Side-chain changes in a nanobody against a DUF4304 domain-containing protein

This site on a DUF4304 domain-containing protein from Pseudomonadota poses a mixed chemical problem: its strands and helices place greasy leucines and isoleucines beside charged arginines and lysines. A binder must cover the former while accommodating the latter. All structures and binding effects here, however plausible, are computed and not measured.

Target: MTDEEIDRLLTLPKTVLNPRARGKIERGARKINYDLSSDAGRFSLYIRQNVRISFNFSCGLLYFGQAGAEKITLARYNGSDHPHANAIEESGRTIHGCHIHKATARYIAAGMKPESYAELTSRYTDLRGAIVALVDDCRITGLPSSLTETDTSHAQAQLELFDDSDN

Starting nanobody: QVQLVESGGGLVQPGGSLRLSCAASRSISSSYDVGWYRQAPGKERESVASHEVLFGPLYADSVKGRFTISRDNAKNTVYLQMNSLKPEDTAVYYCTTVLVSTGERSWGQGTQVTVSS

Folding the sequences together gives this model.
């Protein structure tokens, strides 16, 4: 898989098949998965957050290929709980804070996890912000509006807050 | 602060059903995680069910398949449908909300559920 193929798959329009998916708690983490369809086959969006450590979260995009025979993580949007170091680029330099992993041909060729490469980001500070960033970057439609309302939630709270909304 | 008022508690026989309601003083739309906790005498308060903005409905293992949480945003009301009730479900049930943007939590006063013959 080439970097050009990865970039195409990342930006290909994707539509949610199961917008009423249910979450679960498993091994101390909240989890939910959305199945996605596209012209290039099936994807999955996974969302995870530790029940006790709010900044320990991740959401990511999985690709299964046209026939469902592949399973590759193309992108992963992480919280700030764990520092990360890129094994190939600037070996030994540690990234602290929220960071985005992306699959690359060079890490695949090195026999490492495809999405091992990460870059520090300031585009989000919480899980909802990470979901908004991923959805925008990866052109996902059909998710429940509640997942992407970080700014709407604040604006909604402003419209509802005043003395009627503050007790 | 969201004010929360629970209703629907009472005495019921094993195997019976109850529906708890929780009226909120303001909109509990996509801005709030909502949930039910319970506390039996001599025990710690425990989560029973939640309806979270990001994760949808979540249940304690002890109530899965028997309890259903829902919310009606038009009525600003949270429900807990409790079926196949057992004596060990006896507790004070508390409604709670969390404003997702701040983590601010509000609690209701609680409603007693007693399951006994």
């Amino acid at each position: 898989m080439t970097d050009e193929e990865i970039d195409r798959l990342l930006t290909l329009p994707k539509t949610v098949l199961n917008p009423r998916a249910r979450g679960k708690i498993e091994r101390g983490a909240r989890k939910i998965n959305y199945d996605l369809s596209s012209d290039a086959g099936r994807f999955s969006l996974y969302i995870r957050q530790n029940v006790r450590i709010s900044f320990n979260f991740s959401c990511g995009l999985l690709y299964f290929g046209q026939a469902g025979a592949e399973k590759i993580t193309l992108a992963r949007y992480n919280g700030s709980d764990h520092p990360h170091a890129n094994a190939i680029e600037e070996s030994g330099r540690t990234i602290h804070g929220c960071h985005i992993h992306k699959a690359t041909a060079r890490y695949i060729a090195a026999g490492m996890k495809p999405e091992s490469y990460a870059e520090l980001t300031s585009r989000y500070t919480d899980l909802r912000g990470a979901i908004v960033a991923l959805v925008d970057d990866c052109r996902i439609t059909g998710l429940p509006s509640s997942l992407t309302e970080t700014d709407t939630s604040h604006a909604q709270a402003q419209l509802e807050l005043f003395d009627d909304s503050d007790n | 602060q969201v004010q929360l008022v629970e209703s629907g508690g009472g005495l019921v026989q094993p195997g019976g059903s109850l529906r708890l309601s929780c009226a909120a003083s303001r909109s509990i739309s996509s801005s709030y995680d909502v949930g039910w906790y319970r506390q039996a005498p001599g025990k710690e308060r425990e989560s029973v069910a939640s309806h979270e903005v990001l994760f949808g409905p979540l249940y304690a293992d002890s109530v899965k398949g028997r309890f259903t949480i829902s919310r009606d945003n038009a009525k600003n009301t949270v429900y807990l449908q409790m079926n196949s009730l057992k004596p060990e479900d006896t507790a004070v049930y508390y409604c709670t909300t969390v404003l997702v943007s701040t983590g601010e939590r509000s609690w209701g006063q609680g409603t007693q559920v007693t399951v006994s013959s």

Numbering is sequential along each chain and follows no antibody scheme. Each design modifies the baseline, the best design so far.

Design 1. The short version for L58→Q: much worse predicted binding. In CDR2, L58 lies against target G23, K24, I25 and R30; with glutamine, no reliable complex emerges. A polar amide probably suits this patch of isoleucine and side-chain stems poorly.

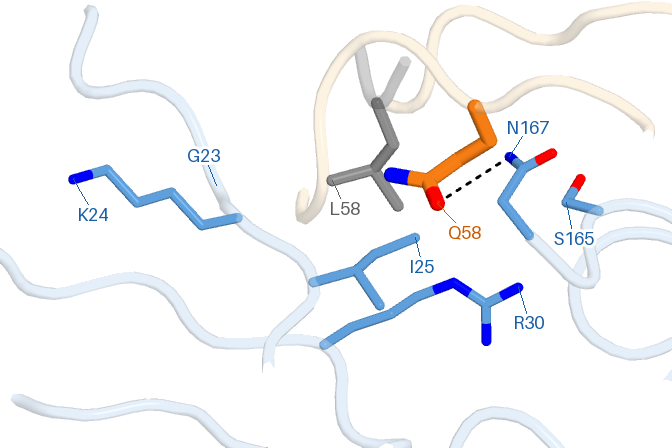
L58→Q near target G23, K24, I25 and R30, with the old side chain gray, the new one orange and target residues blue. Throughout, dashed lines are the polar contacts of just the one model drawn; some don't hold up in repeat predictions, and the text doesn't count them.

Design 2. It seems that L54→Y + F55→G + P57→H, placed in the baseline's CDR2, is unfavorable to predicted binding. Originally, L54 meets target L127, R128, I131 and L147, and P57 meets R22. F55 nestles among target R30, K31, I32, I47, R48, Q49 and L127, with a backbone hydrogen bond to G23. The variant docks differently: Y54 meets target Y46, S58, R76 and H82, hydrogen-bonding to the last, while G55 and H57 only graze the surface. Losing the phenyl ring is a plausible cause, though no change is isolated.

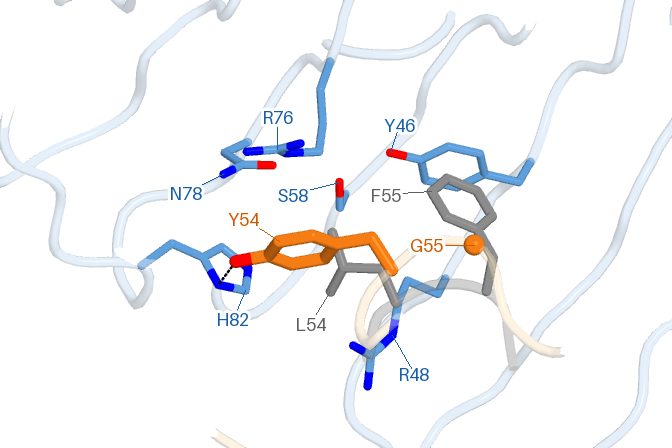
L54→Y + F55→G near target Y46, S58, R76 and H82, with the old binder laid onto the new pose.

Design 3. For S29→G + L58→Y + S101→R, the computed consequence is a large loss, with no dependable pose. S29 in CDR1 and S101 in CDR3 only brush the target, so disruption of L58's packing is the likeliest explanation, although the others may contribute.

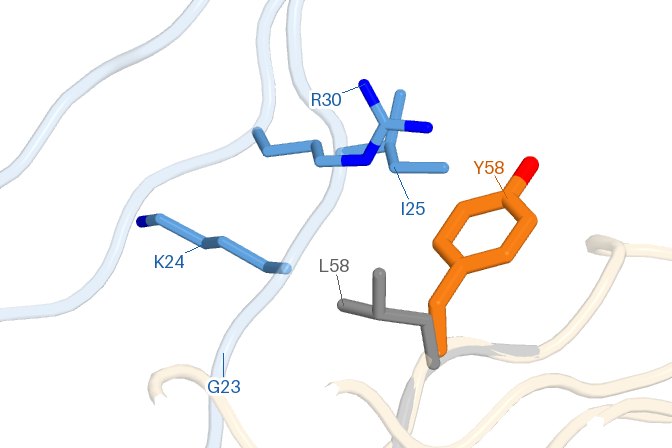
L58→Y laid onto the earlier pose, beside target G23, K24, I25 and R30.

Design 4. The short version for S30→N: likely no change in predicted binding. This CDR1 residue keeps its backbone hydrogen bond to target R128 and its hydrogen bond to E149, and adds packing against S146. However, the pose shifts, separating L54 from target L147 and L58 from target R30. These effects may cancel, and the baseline keeps serine.

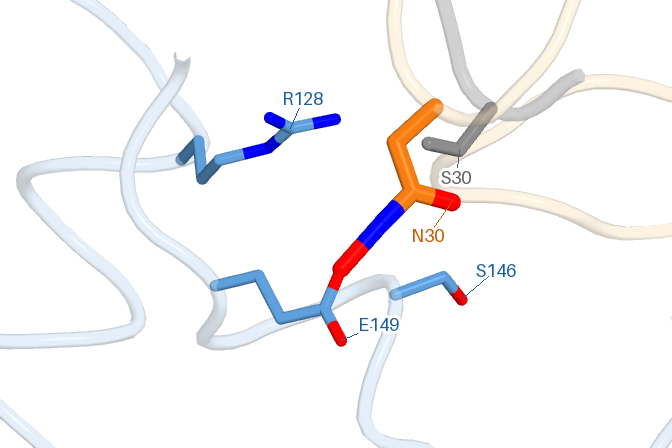
S30→N beside target R128, S146 and E149.

Design 5. It seems that S31→Q is inconsequential for modelled binding. As the pose shifts, this CDR1 residue trades a glancing contact with target S153 for one with E149. The longer amide finds no firm partner and is not kept.

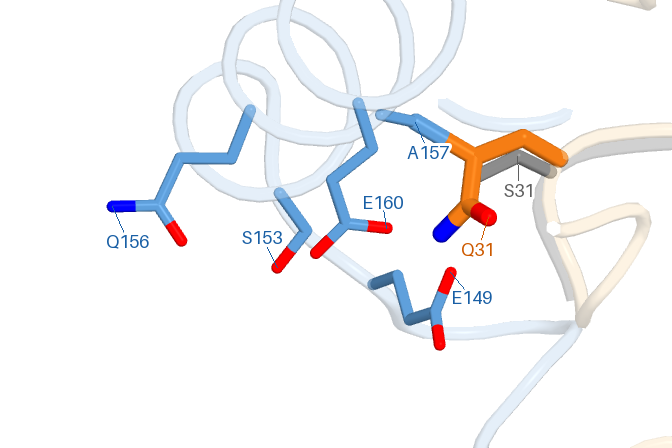
S31→Q near target E149 and S153.

Design 6. For I28→F + S30→N + S31→N, all in CDR1, the predicted consequence is a gain. Position 28 has no consistent target contact before or after. In a shifted pose, N30 keeps the backbone bond to target R128 and packs against S146 but lacks serine's bond to E149. N31 lightly touches target R128 and D151 instead of S153. These contacts do not clearly explain the gain, and S30→N alone was neutral. All three changes enter the baseline.

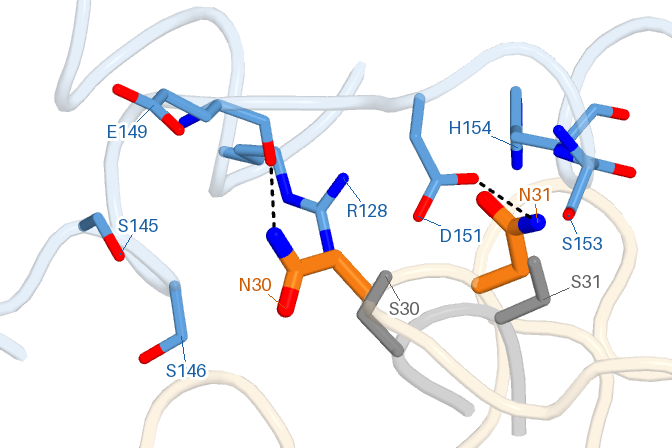
S30→N + S31→N near target R128, S146, E149 and D151.

Design 7. The short version for N31→F + L58→E + S101→Y: much weaker expected binding, with no trustworthy pose. Aromatic rings replace small polar residues that skim target R128, D151 and H154. Glutamate puts a charge where leucine covered target I25, which is probably costly despite the nearby K24 and R30, but the effects cannot be separated.

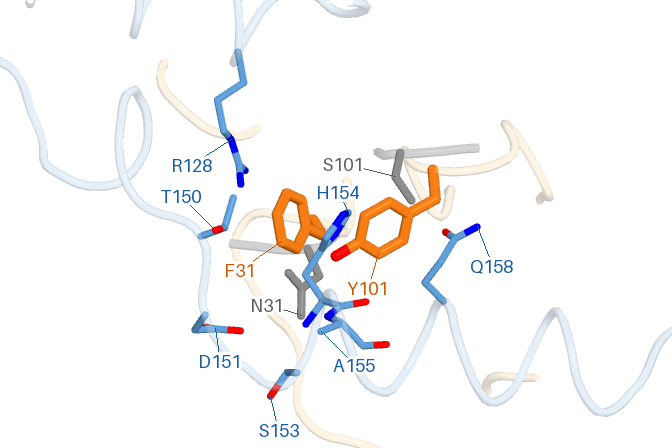
N31→F + S101→Y laid onto the earlier pose, near target R128, D151 and H154.

Design 8. It seems that S27→T + N31→D + L54→M is strongly unfavorable to predicted binding. No reliable complex forms in the model. S27 in CDR1 had no lasting contact to lose. Aspartate may repel target D151, and flexible methionine may fit less well among target L127, I131 and L147; neither is tested alone.

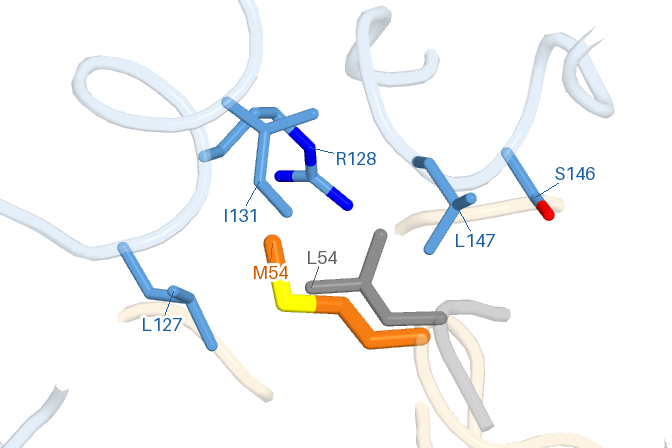
L54→M beside target L127, R128, I131 and L147.

Design 9. For S27→N + N30→R + E52→Q, the computed consequence is a large loss, and the pose becomes uncertain. Neutral glutamine cannot keep the salt bridge from E52 in CDR2 to target R30. The binder's new arginine also brings bulk and positive charge to a position bonded to target R128. Either could be responsible.

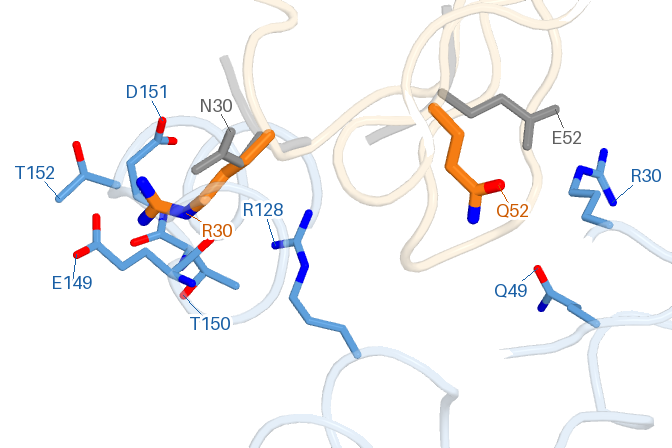
N30→R + E52→Q laid onto the earlier pose, near target R30, Q49, R128 and E149.

Design 10. The short version for L58→S: far worse predicted binding, without a credible pose. Serine is presumably too short and polar to cover target G23, K24, I25 and R30. Together with the glutamine result, this suggests a need for leucine's hydrocarbon bulk.

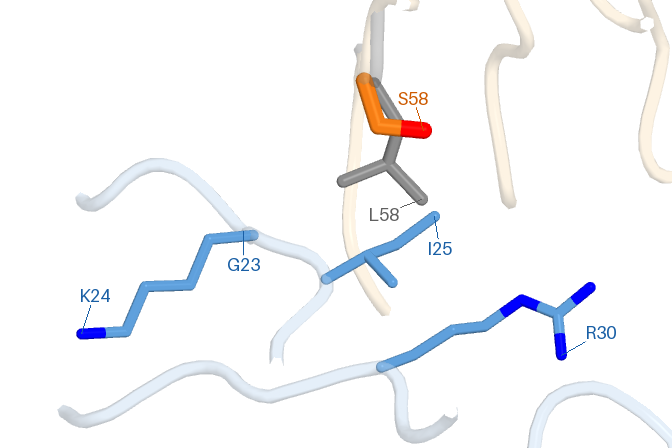
L58→S laid onto the earlier pose, beside target G23, K24, I25 and R30.

Design 11. It seems that L54→F, placed in the baseline, is favorable to modelled binding. Phenylalanine keeps leucine's target partners L127, R128, I131 and L147, although neighboring V53 loses its backbone hydrogen bond to target S146. The broad, rigid ring probably fills this largely nonpolar helical surface better. F54 is carried forward.

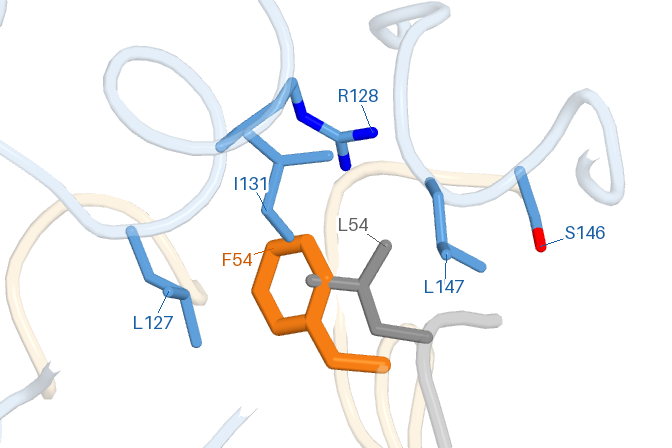
L54→F among target L127, R128, I131 and L147.

Design 12. For E52→W, the predicted consequence is a large loss. Glutamate both packs against target R30 and forms a salt bridge with it, whereas tryptophan holds no steady contact. The pose shifts, and L58 leaves target G23, K24 and R30. The charge pair thus appears to help seat the loop, though tryptophan's bulk may also interfere.

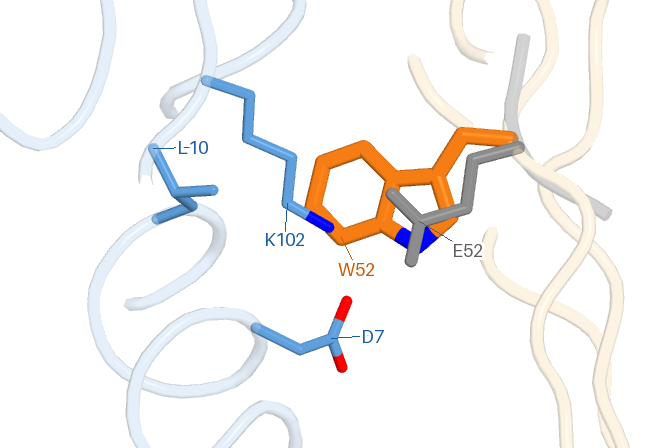
E52→W near target D7, L10 and K102, with the old binder laid onto the new pose.

Design 13. The short version for N30→A: worse expected binding. Alanine retains the backbone bond to target R128 and packs against S146 and E149 in a shifted pose. It lacks the hydrogen bond that N30 makes to the target's E149 backbone in the current baseline. A small hydrogen-bonding side chain, as with serine earlier, seems preferable.

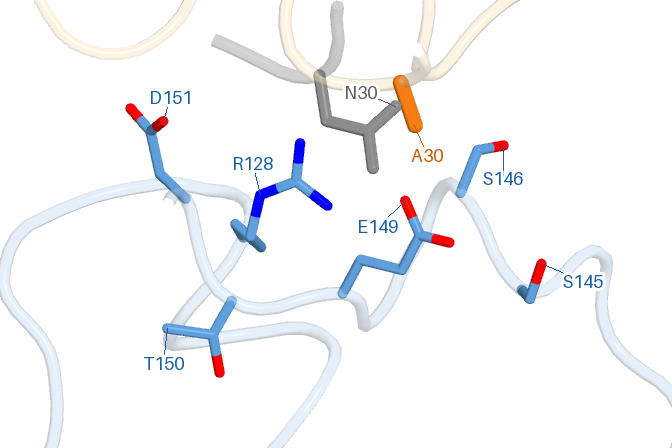
N30→A beside target R128, S146 and E149.

Design 14. It seems that V98→R in CDR3 is favorable to predicted binding. Valine makes no regular contact, while the longer arginine hydrogen-bonds to target Q49. The pose shifts, bringing both R98 and the binder's R105 near the like-charged target R30. The new bond may outweigh that repulsion, perhaps helped by the binder's acidic E52. R98 joins the baseline.

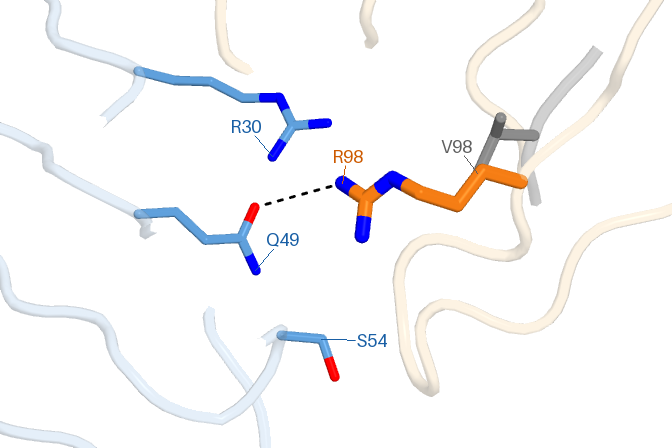
V98→R near target R30, Q49 and S54.

Design 15. For R98→W, the computed consequence is a large loss. The pose shifts, the bond to target Q49 disappears, and tryptophan finds no stable partner. Moving the binder's positive charges away from target R30 does not compensate. Polar reach, rather than size alone, appears to matter here.

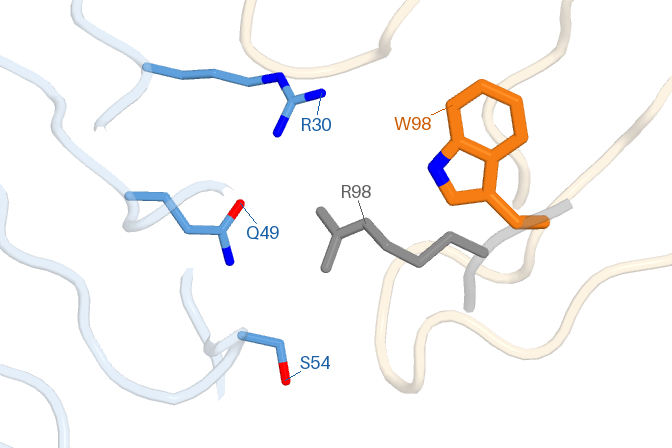
R98→W near target R30, Q49 and S54.

The best design overall is design 14, which carries I28→F + S30→N + S31→N + L54→F + V98→R and has far better predicted binding than the start. In its confidently modelled interface, N31 also hydrogen-bonds to target R128, and N30 to the backbones of target E149 and D151.

Final nanobody: QVQLVESGGGLVQPGGSLRLSCAASRSFSNNYDVGWYRQAPGKERESVASHEVFFGPLYADSVKGRFTISRDNAKNTVYLQMNSLKPEDTAVYYCTTRLVSTGERSWGQGTQVTVSS

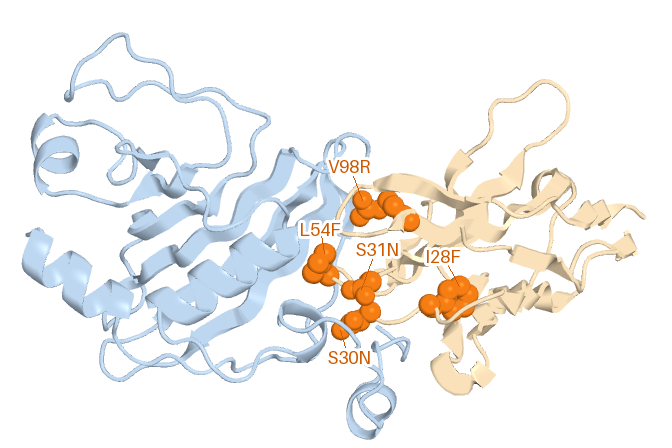
The final complex, with the target pale blue, the binder pale orange and side chains that differ from the start as orange spheres.

For this target, the predictions favor an interface built on a hydrophobic CDR2: phenylalanine at 54 against target L127, I131 and L147, leucine at 58 against target I25, and retention of F55, whose contacts are extensive but whose role is not isolated. Around this core they favor glutamate at 52 to pair with target R30, a small hydrogen-bonding residue such as asparagine at 30, and arginine at 98 to reach target Q49. They argue against polar replacements at 58, alanine at 30, and tryptophan at 52 or 98, where added bulk does not replace a specific polar interaction.